Researcher: The target is a tail assembly chaperone protein, with this sequence: MENKKIVSIQDLIKNKEAIQERKNKLYDIEIPNFGVVTVKQPTMGLVAEATKMDDGGDQYLIYESFVEPKLKDSALLKAYECSEPTDIVNKIFKAGEIAFISKAIMSCAGYGNDLKFKLHDELKN

The starting design is an 87-residue minibinder: SAIRELIDALRSAIERIRARGKPTFDDLDEAYDLFRAALKAIRRGEISEEDYRDLRAALAQYYEMFLEAGFFILAARARRLIRLLDQ

In silico complex, binder last:
Amino acid sequence: MENKKIVSIQDLIKNKEAIQERKNKLYDIEIPNFGVVTVKQPTMGLVAEATKMDDGGDQYLIYESFVEPKLKDSALLKAYECSEPTDIVNKIFKAGEIAFISKAIMSCAGYGNDLKFKLHDELKN
Amino acid sequence: SAIRELIDALRSAIERIRARGKPTFDDLDEAYDLFRAALKAIRRGEISEEDYRDLRAALAQYYEMFLEAGFFILAARARRLIRLLDQ
């Protein structure tokens, strides 16, 4: 029940560090019959780049967002004989898993989440 | 024809997802294959006016379905396929 407080400029200044830290939170994704992986929230720039690709946008989003396992690890890429770095995503994950992991990563940044809204009540006093 | 078979597969897959209310892992596997086939067909450029309209309509339905279901990158890919088809 908690967060019905009207947000002020002073709140933004006072809580700057906590507000900015929300964007740095990491998320665990449980992938059935595979295990748990850790991702970071995608930036708007990363999402924009992924959406512009004719093919491989989900793979690019995943590749850039994974924290653990580190998909950029050179020994890993060599072991899977990747010609392009994002090839690793296709070599590890099934296509359906790629789509659902991509959806989970987007959700971490709030994409697809609903917000409540109502008419502003200036006569609240 | 190969493109007519693609259009029929897109339509059938959309109908199954709509009837179920959400995509499964298998539906997403299929969508990637169908979108790849669609990209190849569009790049070949041998598409009749009737097949163009039907393919475009099917891709638009995928776009709306993936957008509603929160698969935003796949939705964007469907939209890009439509843009390539319209060139």
């Amino acid at each position: 029940m908690e967060n019905k407080k009207i947000v002020s400029i002073q709140d933004l200044i006072k809580n700057k560090e906590a507000i900015q830290e929300r964007k740095n939170k990491l998320y665990d994704i449980e992938i059935p019959n595979f295990g748990v992986v850790t991702v970071k929230q995608p930036t708007m720039g990363l999402v924009a780049e992924a959406t512009k690709m004719d093919d491989g946008g989900d793979q690019y989003l995943i590749y850039e967002s994974f924290v653990e396992p580190k998909l950029k690890d050179s020994a890993l890429l060599k072991a899977y004989e990747c010609s392009e770095p994002t090839d690793i995503v296709n070599k590890i994950f099934k296509a359906g898993e790629i789509a659902f992991i991509s959806k989970a990563i987007m959700s971490c940044a709030g994409y697809g989440n609903d917000l409540k809204f109502k008419l502003h009540d200036e006569l609240k006093n | 024809s190969a493109i007519r078979e693609l259009i029929d597969a897109l339509r059938s897959a959309i109908e199954r997802i709509r009837a179920r209310g959400k995509p499964t892992f298998d539906d997403l596997d299929e969508a990637y294959d169908l979108f790849r086939a669609a990209l190849k067909a569009i790049r070949r450029g041998e598409i009749s006016e009737e097949d163009y309209r039907d393919l475009r309509a099917a891709l638009a339905q995928y776009y709306e379905m993936f957008l509603e279901a929160g698969f935003f990158i796949l939705a964007a890919r469907a939209r890009r396929l439509i843009r390539l088809l319209d060139q």

How does it sit on the target?

Modeller: Binder helix 2 lays F25, L28, D29 and Y32 against the target helix spanning A95 to F100, where binder loop residue F71 also rests. From helix 4, F72 and I73 reach target residues around M106 and G57. Binder R43, R77 and R80 pair with the target's acidic D54 and D55. All structures and binding effects here are computed predictions, not experimental findings.

Researcher: Call the best design so far the template. Is the binder's A69L variant worse at binding than the starting template?

Modeller: No, they're predicted to be comparable, so alanine stays. This helix 3 residue hydrogen-bonds to target K103 through its backbone, which leucine does too.

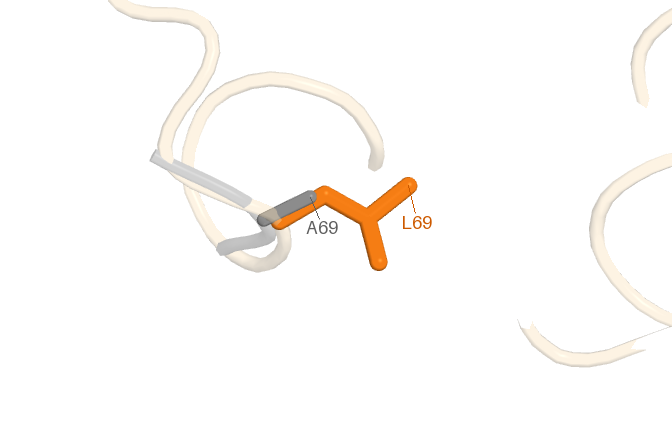
A69L, with no target residue near enough to draw; close-ups show old side chains in gray, new ones in orange and target residues in blue. Dashes in these pictures mark polar contacts in a single prediction; some don't hold up in repeat predictions, and the text doesn't count them.

Researcher: Tell me whether the R77Q variant gains or loses affinity.

Modeller: It gains predicted affinity and becomes the template. On helix 4, arginine forms a salt bridge with target D55 and a hydrogen bond to the target D54 backbone, whereas glutamine only grazes both. Those lost contacts don't explain the gain.

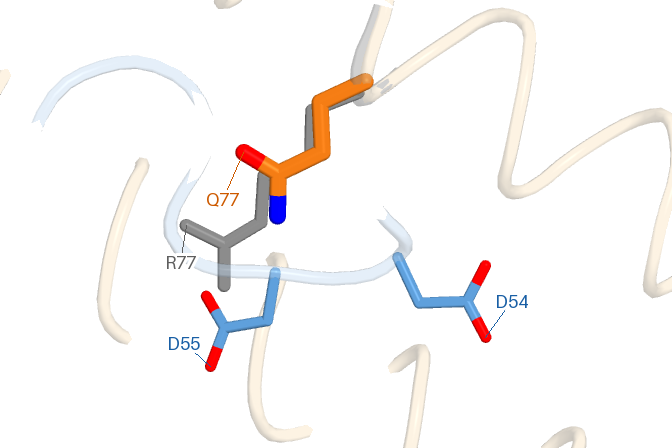
R77Q beside target D54 and D55.

Researcher: What consequence does Q77L have for binding?

Modeller: Modelled binding becomes weaker, so glutamine stays. Leucine makes fuller contact with target D54, but a hydrophobic group probably suits this acidic loop less well than a polar amide.

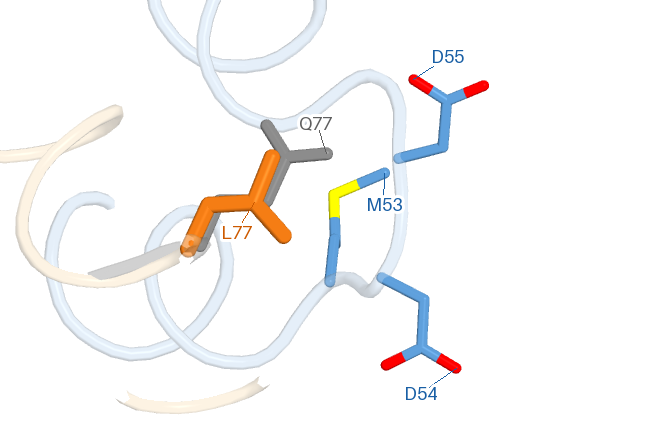
Q77L with target M53, D54 and D55.

Researcher: Is F25L worse at binding than the template?

Modeller: No, the predictions are similar, and the template stands. Either hydrophobic side chain lies against target G96 and F100, suggesting that the aromatic ring is dispensable.

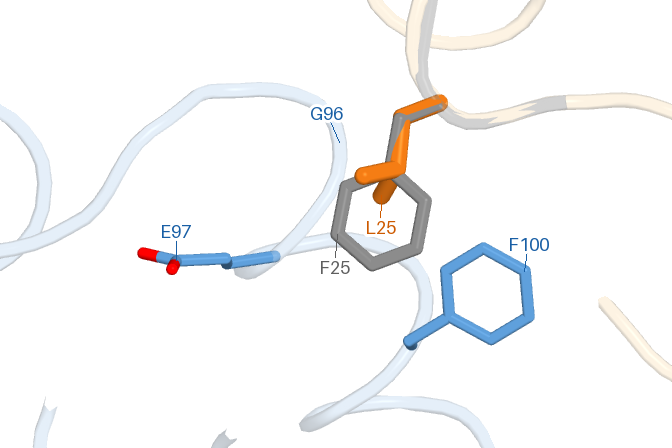
F25L near target G96, E97 and F100.

Researcher: Does A76T gain or lose affinity?

Modeller: It loses predicted affinity and is dropped. Both residues meet target T51 from helix 4. Threonine's branched side chain may fit less comfortably there, and it generally favors helices less than alanine does.

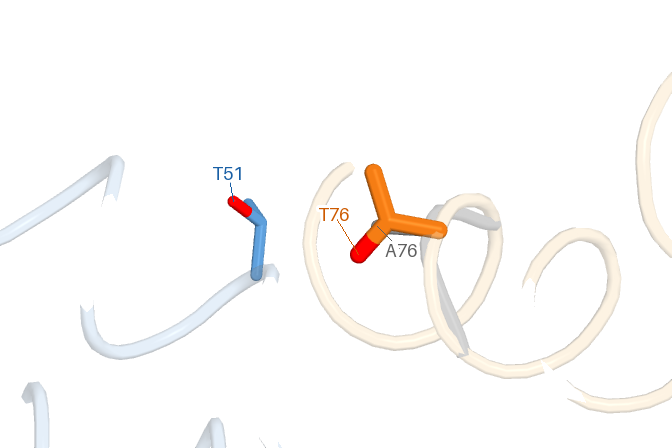
A76T beside target T51.

Researcher: What does R43A do to binding?

Modeller: Binding is predicted to weaken, so arginine remains. Alanine removes helix 2's salt bridge to target D54 and makes no lasting contact. Binder Q77 gains a hydrogen bond to that aspartate's backbone, apparently too little to compensate.

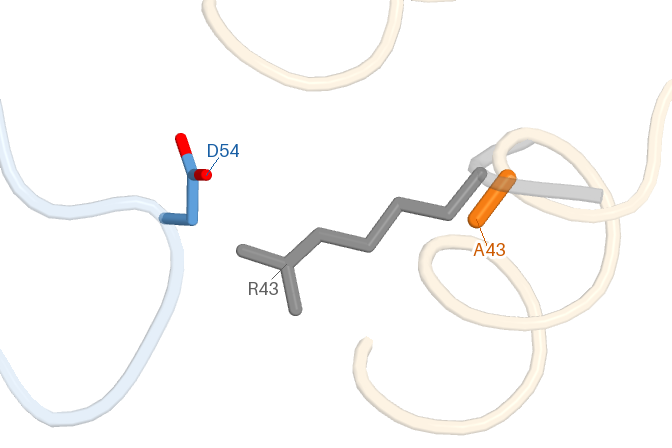
R43A with target D54.

Researcher: Is F71L/R80M worse at binding than the template?

Modeller: Yes, far worse in the predictions, and neither substitution is kept. Leucine holds on to target A99 and K103 but loses F100. Methionine trades a salt bridge with target D54 for contact with target K52, and binder L39 also loses touch with that aspartate. This design alone cannot apportion the damage.

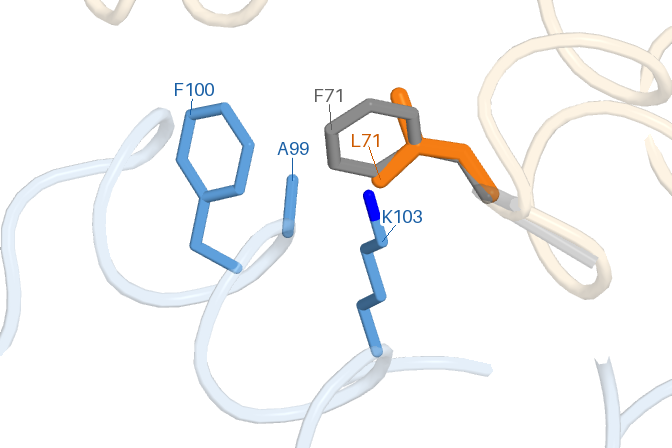
F71L with target A99, F100 and K103.

Researcher: Tell me whether Y32M/I73Q gains or loses affinity.

Modeller: It loses a great deal of predicted affinity and is discarded. Methionine still meets target A95 and A99 but lacks tyrosine's hydrogen bond to target D58. Glutamine gives up isoleucine's contacts with target G57 and M106 while hydrogen-bonding to target T51. Binder L39 and A76 lose contacts too. The new polar bonds seem poor compensation, though either substitution could be responsible.

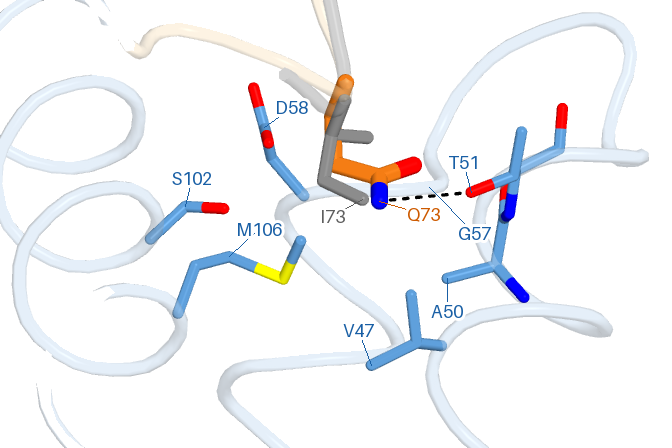
I73Q among target residues including A50, T51, G57, D58 and M106.

Researcher: What consequence does F25E have for binding?

Modeller: Modelled binding becomes stronger, so F25E joins R77Q in the template. Glutamate keeps phenylalanine's contacts with target G96 and F100, and binder Q77 gains a hydrogen bond to the target D54 backbone. A polar residue may suit this spot near target K94 better than a hydrophobic one.

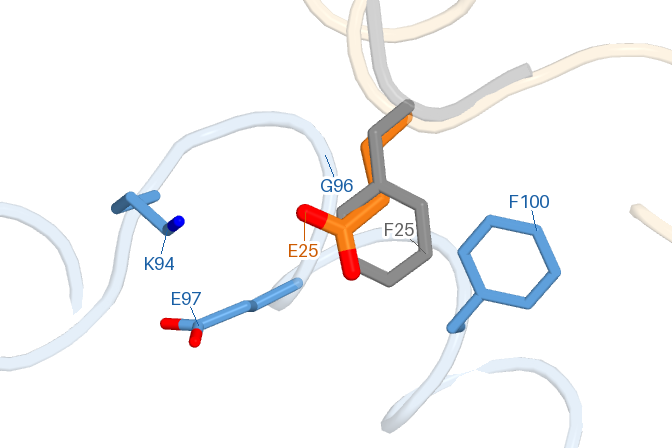
F25E with target K94, G96, E97 and F100.

Researcher: Is A9S worse at binding than this template?

Modeller: No, they're expected to bind comparably, and alanine stays. Neither residue makes a persistent target contact from this helix 1 position.

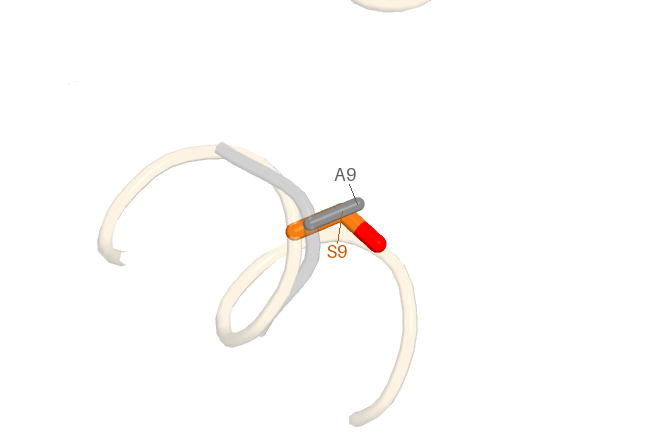
A9S, with no target residue close enough to draw.

Researcher: Does R43E/F72H gain or lose affinity?

Modeller: It loses computed affinity, so the template holds. Glutamate forfeits the salt bridge to target D54 and shares its negative charge. Histidine, more polar than phenylalanine, keeps target M106 and Y111 but loses G112. R43A suggests that losing arginine matters, while histidine's share is unresolved.

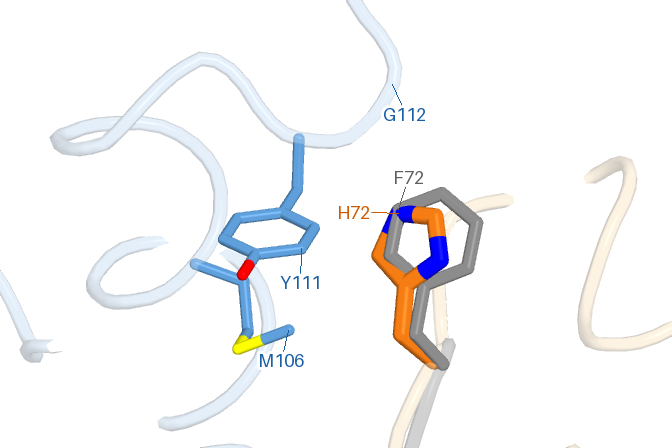
F72H with target M106, Y111 and G112.

Researcher: What does F71L do to binding on its own?

Modeller: Predicted binding becomes weaker, so phenylalanine stays. Leucine again loses target F100, suggesting that contact between the aromatic rings matters. The larger loss with F71L/R80M hints that R80M also hurts, although the templates differ.

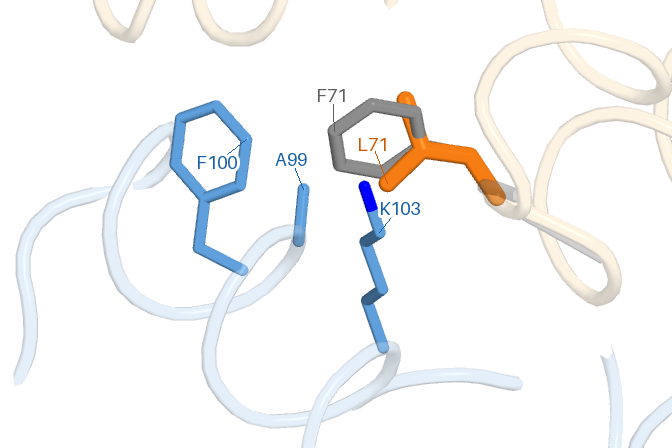
F71L beside target A99, F100 and K103.

Researcher: Is D29A/G70Q worse at binding than the template?

Modeller: No, it's predicted to be better, and both substitutions enter the template. On helix 2, aspartate rests against target A95, while alanine only skims A95 and G96. In the binder loop, glycine hardly reaches target K103, whereas glutamine lies against target G112 and hydrogen-bonds to its backbone. That bond could help, as could alanine's preference for helices, but neither is isolated.

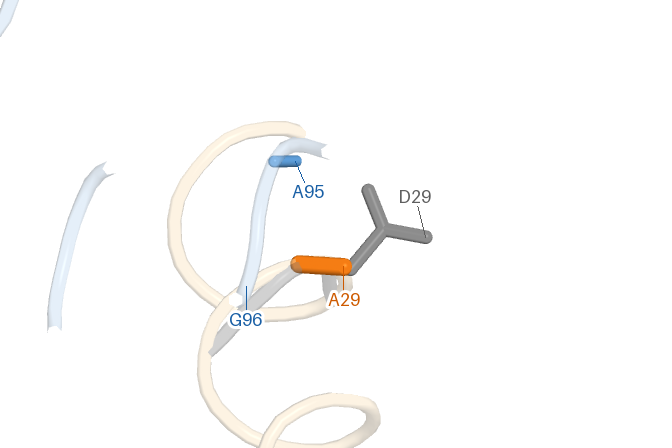
D29A with target A95 and G96.

Researcher: Tell me whether Q70P/L74F gains or loses affinity.

Modeller: It loses predicted affinity and is set aside. Proline gives up the contacts with target G112, and its backbone bonds to target K103 instead. On helix 4, leucine brushes target D58 and A99, and phenylalanine only D58. The lost bond, a stiffer loop or the added bulk could each contribute.

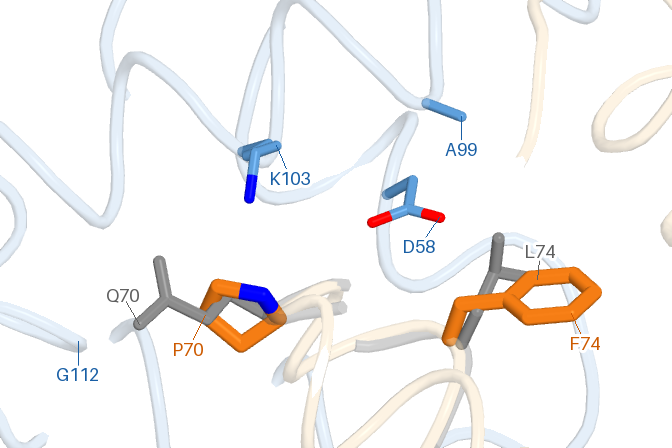
Q70P/L74F with target D58, A99, K103 and G112.

Researcher: What consequence does A69G have for binding?

Modeller: Essentially none is predicted, so alanine remains. The hydrogen bond to target K103 survives with glycine, as with leucine, consistent with a contact that needs only the backbone.

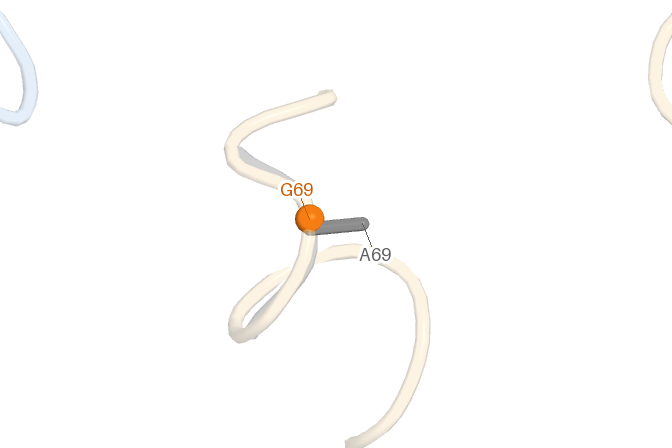
A69G, with no target residue within drawing range.

Researcher: Is E25Q worse at binding than the template?

Modeller: No, modelled binding is comparable, and glutamate stays. In this template it forms a salt bridge with target K94. Glutamine loses that but lies against target G96, E97 and F100, so polarity may matter more here than charge.

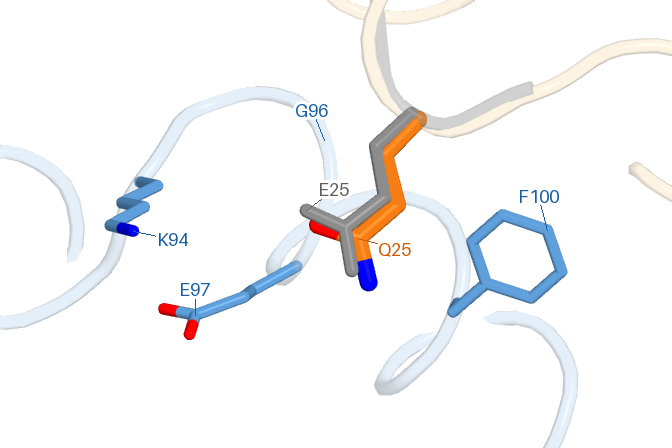
E25Q near target K94, G96, E97 and F100.

Researcher: Does P23V gain or lose affinity?

Modeller: Neither; predicted affinity is about the same, and proline is retained. Both residues make only glancing contact with target F100 from a binder loop.

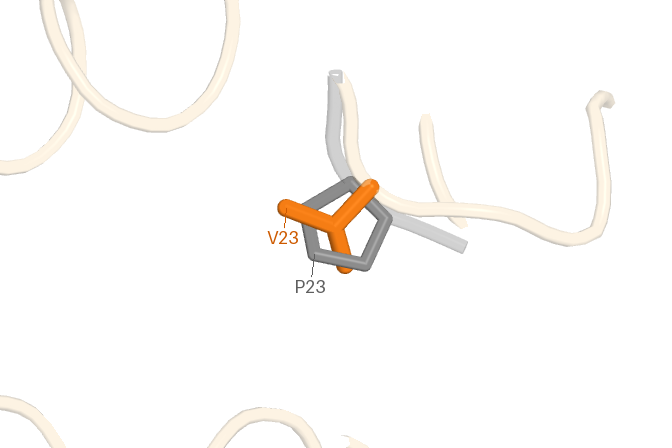
P23V, with no target residue near enough to show.

Researcher: What does L74F alone do to binding?

Modeller: Computed binding becomes weaker, so leucine stays. Losing a faint contact with target A99 hardly explains that; perhaps the larger ring disturbs the binder's own packing. L74F could therefore account for the Q70P/L74F result, leaving proline's effect uncertain.

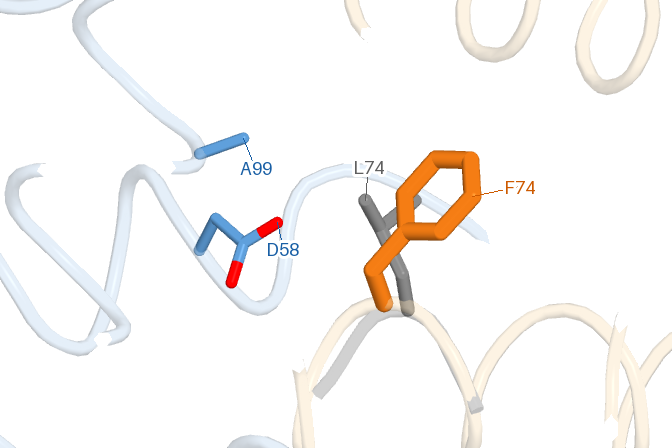
L74F with target D58 and A99.

Researcher: Is E25S/Q70T worse at binding than the template?

Modeller: No, they're predicted to be comparable, and the template is unchanged. Serine loses the salt bridge to target K94 and only grazes G96 and F100. Threonine hydrogen-bonds to target K103 in place of G112, and binder Y32 gains a bond to the target A99 backbone. Gains and losses may offset each other.

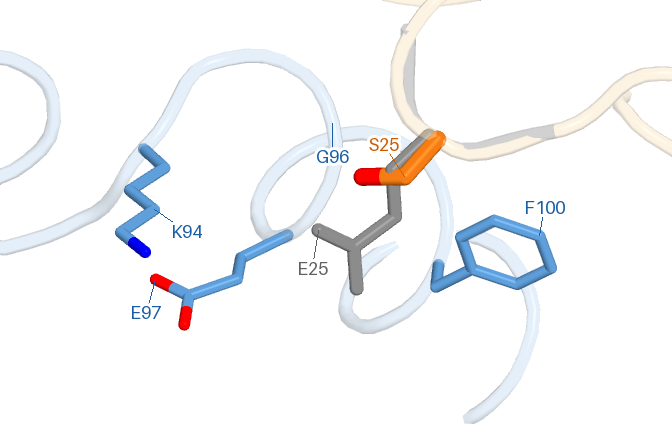
E25S with target K94, G96, E97 and F100.

Researcher: Which design is best overall?

Modeller: The one carrying F25E/D29A/G70Q/R77Q, which is predicted to bind far better than the start and has a confidently modelled interface: SAIRELIDALRSAIERIRARGKPTEDDLAEAYDLFRAALKAIRRGEISEEDYRDLRAALAQYYEMFLEAQFFILAAQARRLIRLLDQ

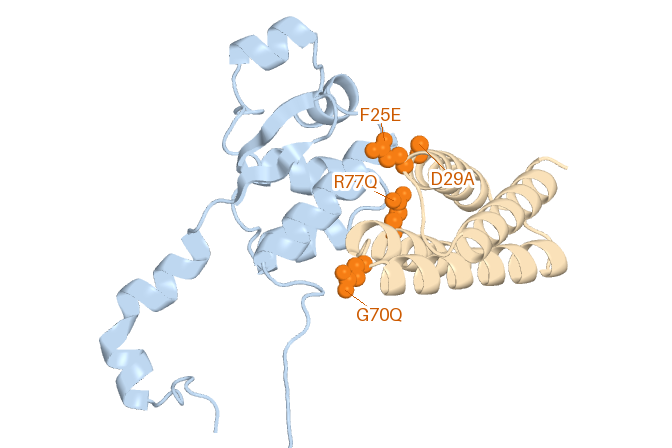
The final complex, with the target pale blue, the binder pale orange and side chains that differ from the start as orange spheres.

Researcher: What does this target want from a binder?

Modeller: The predictions favor a hydrophobic center with polar edges. The clearest central preference is aromatic F71 against target A99, F100 and K103. Binder L28 and Y32 cover the same helix, with the tyrosine also bonding to target D58, while binder F72 and I73 meet target M106. Support for those four comes only from structures or paired substitutions.

Around target D54, the predictions favor arginine at binder position 43 and probably 80, but neutral, polar glutamine at 77. Elsewhere on the binder, they favor a polar residue at 25, small alanine at 76, and A29 together with Q70. Positions 9, 23 and 69 tolerate the substitutions tried.

They argue against leucine at 71 or 77, threonine at 76, phenylalanine at 74, removing the positive charge at 43, and combining Y32M with I73Q.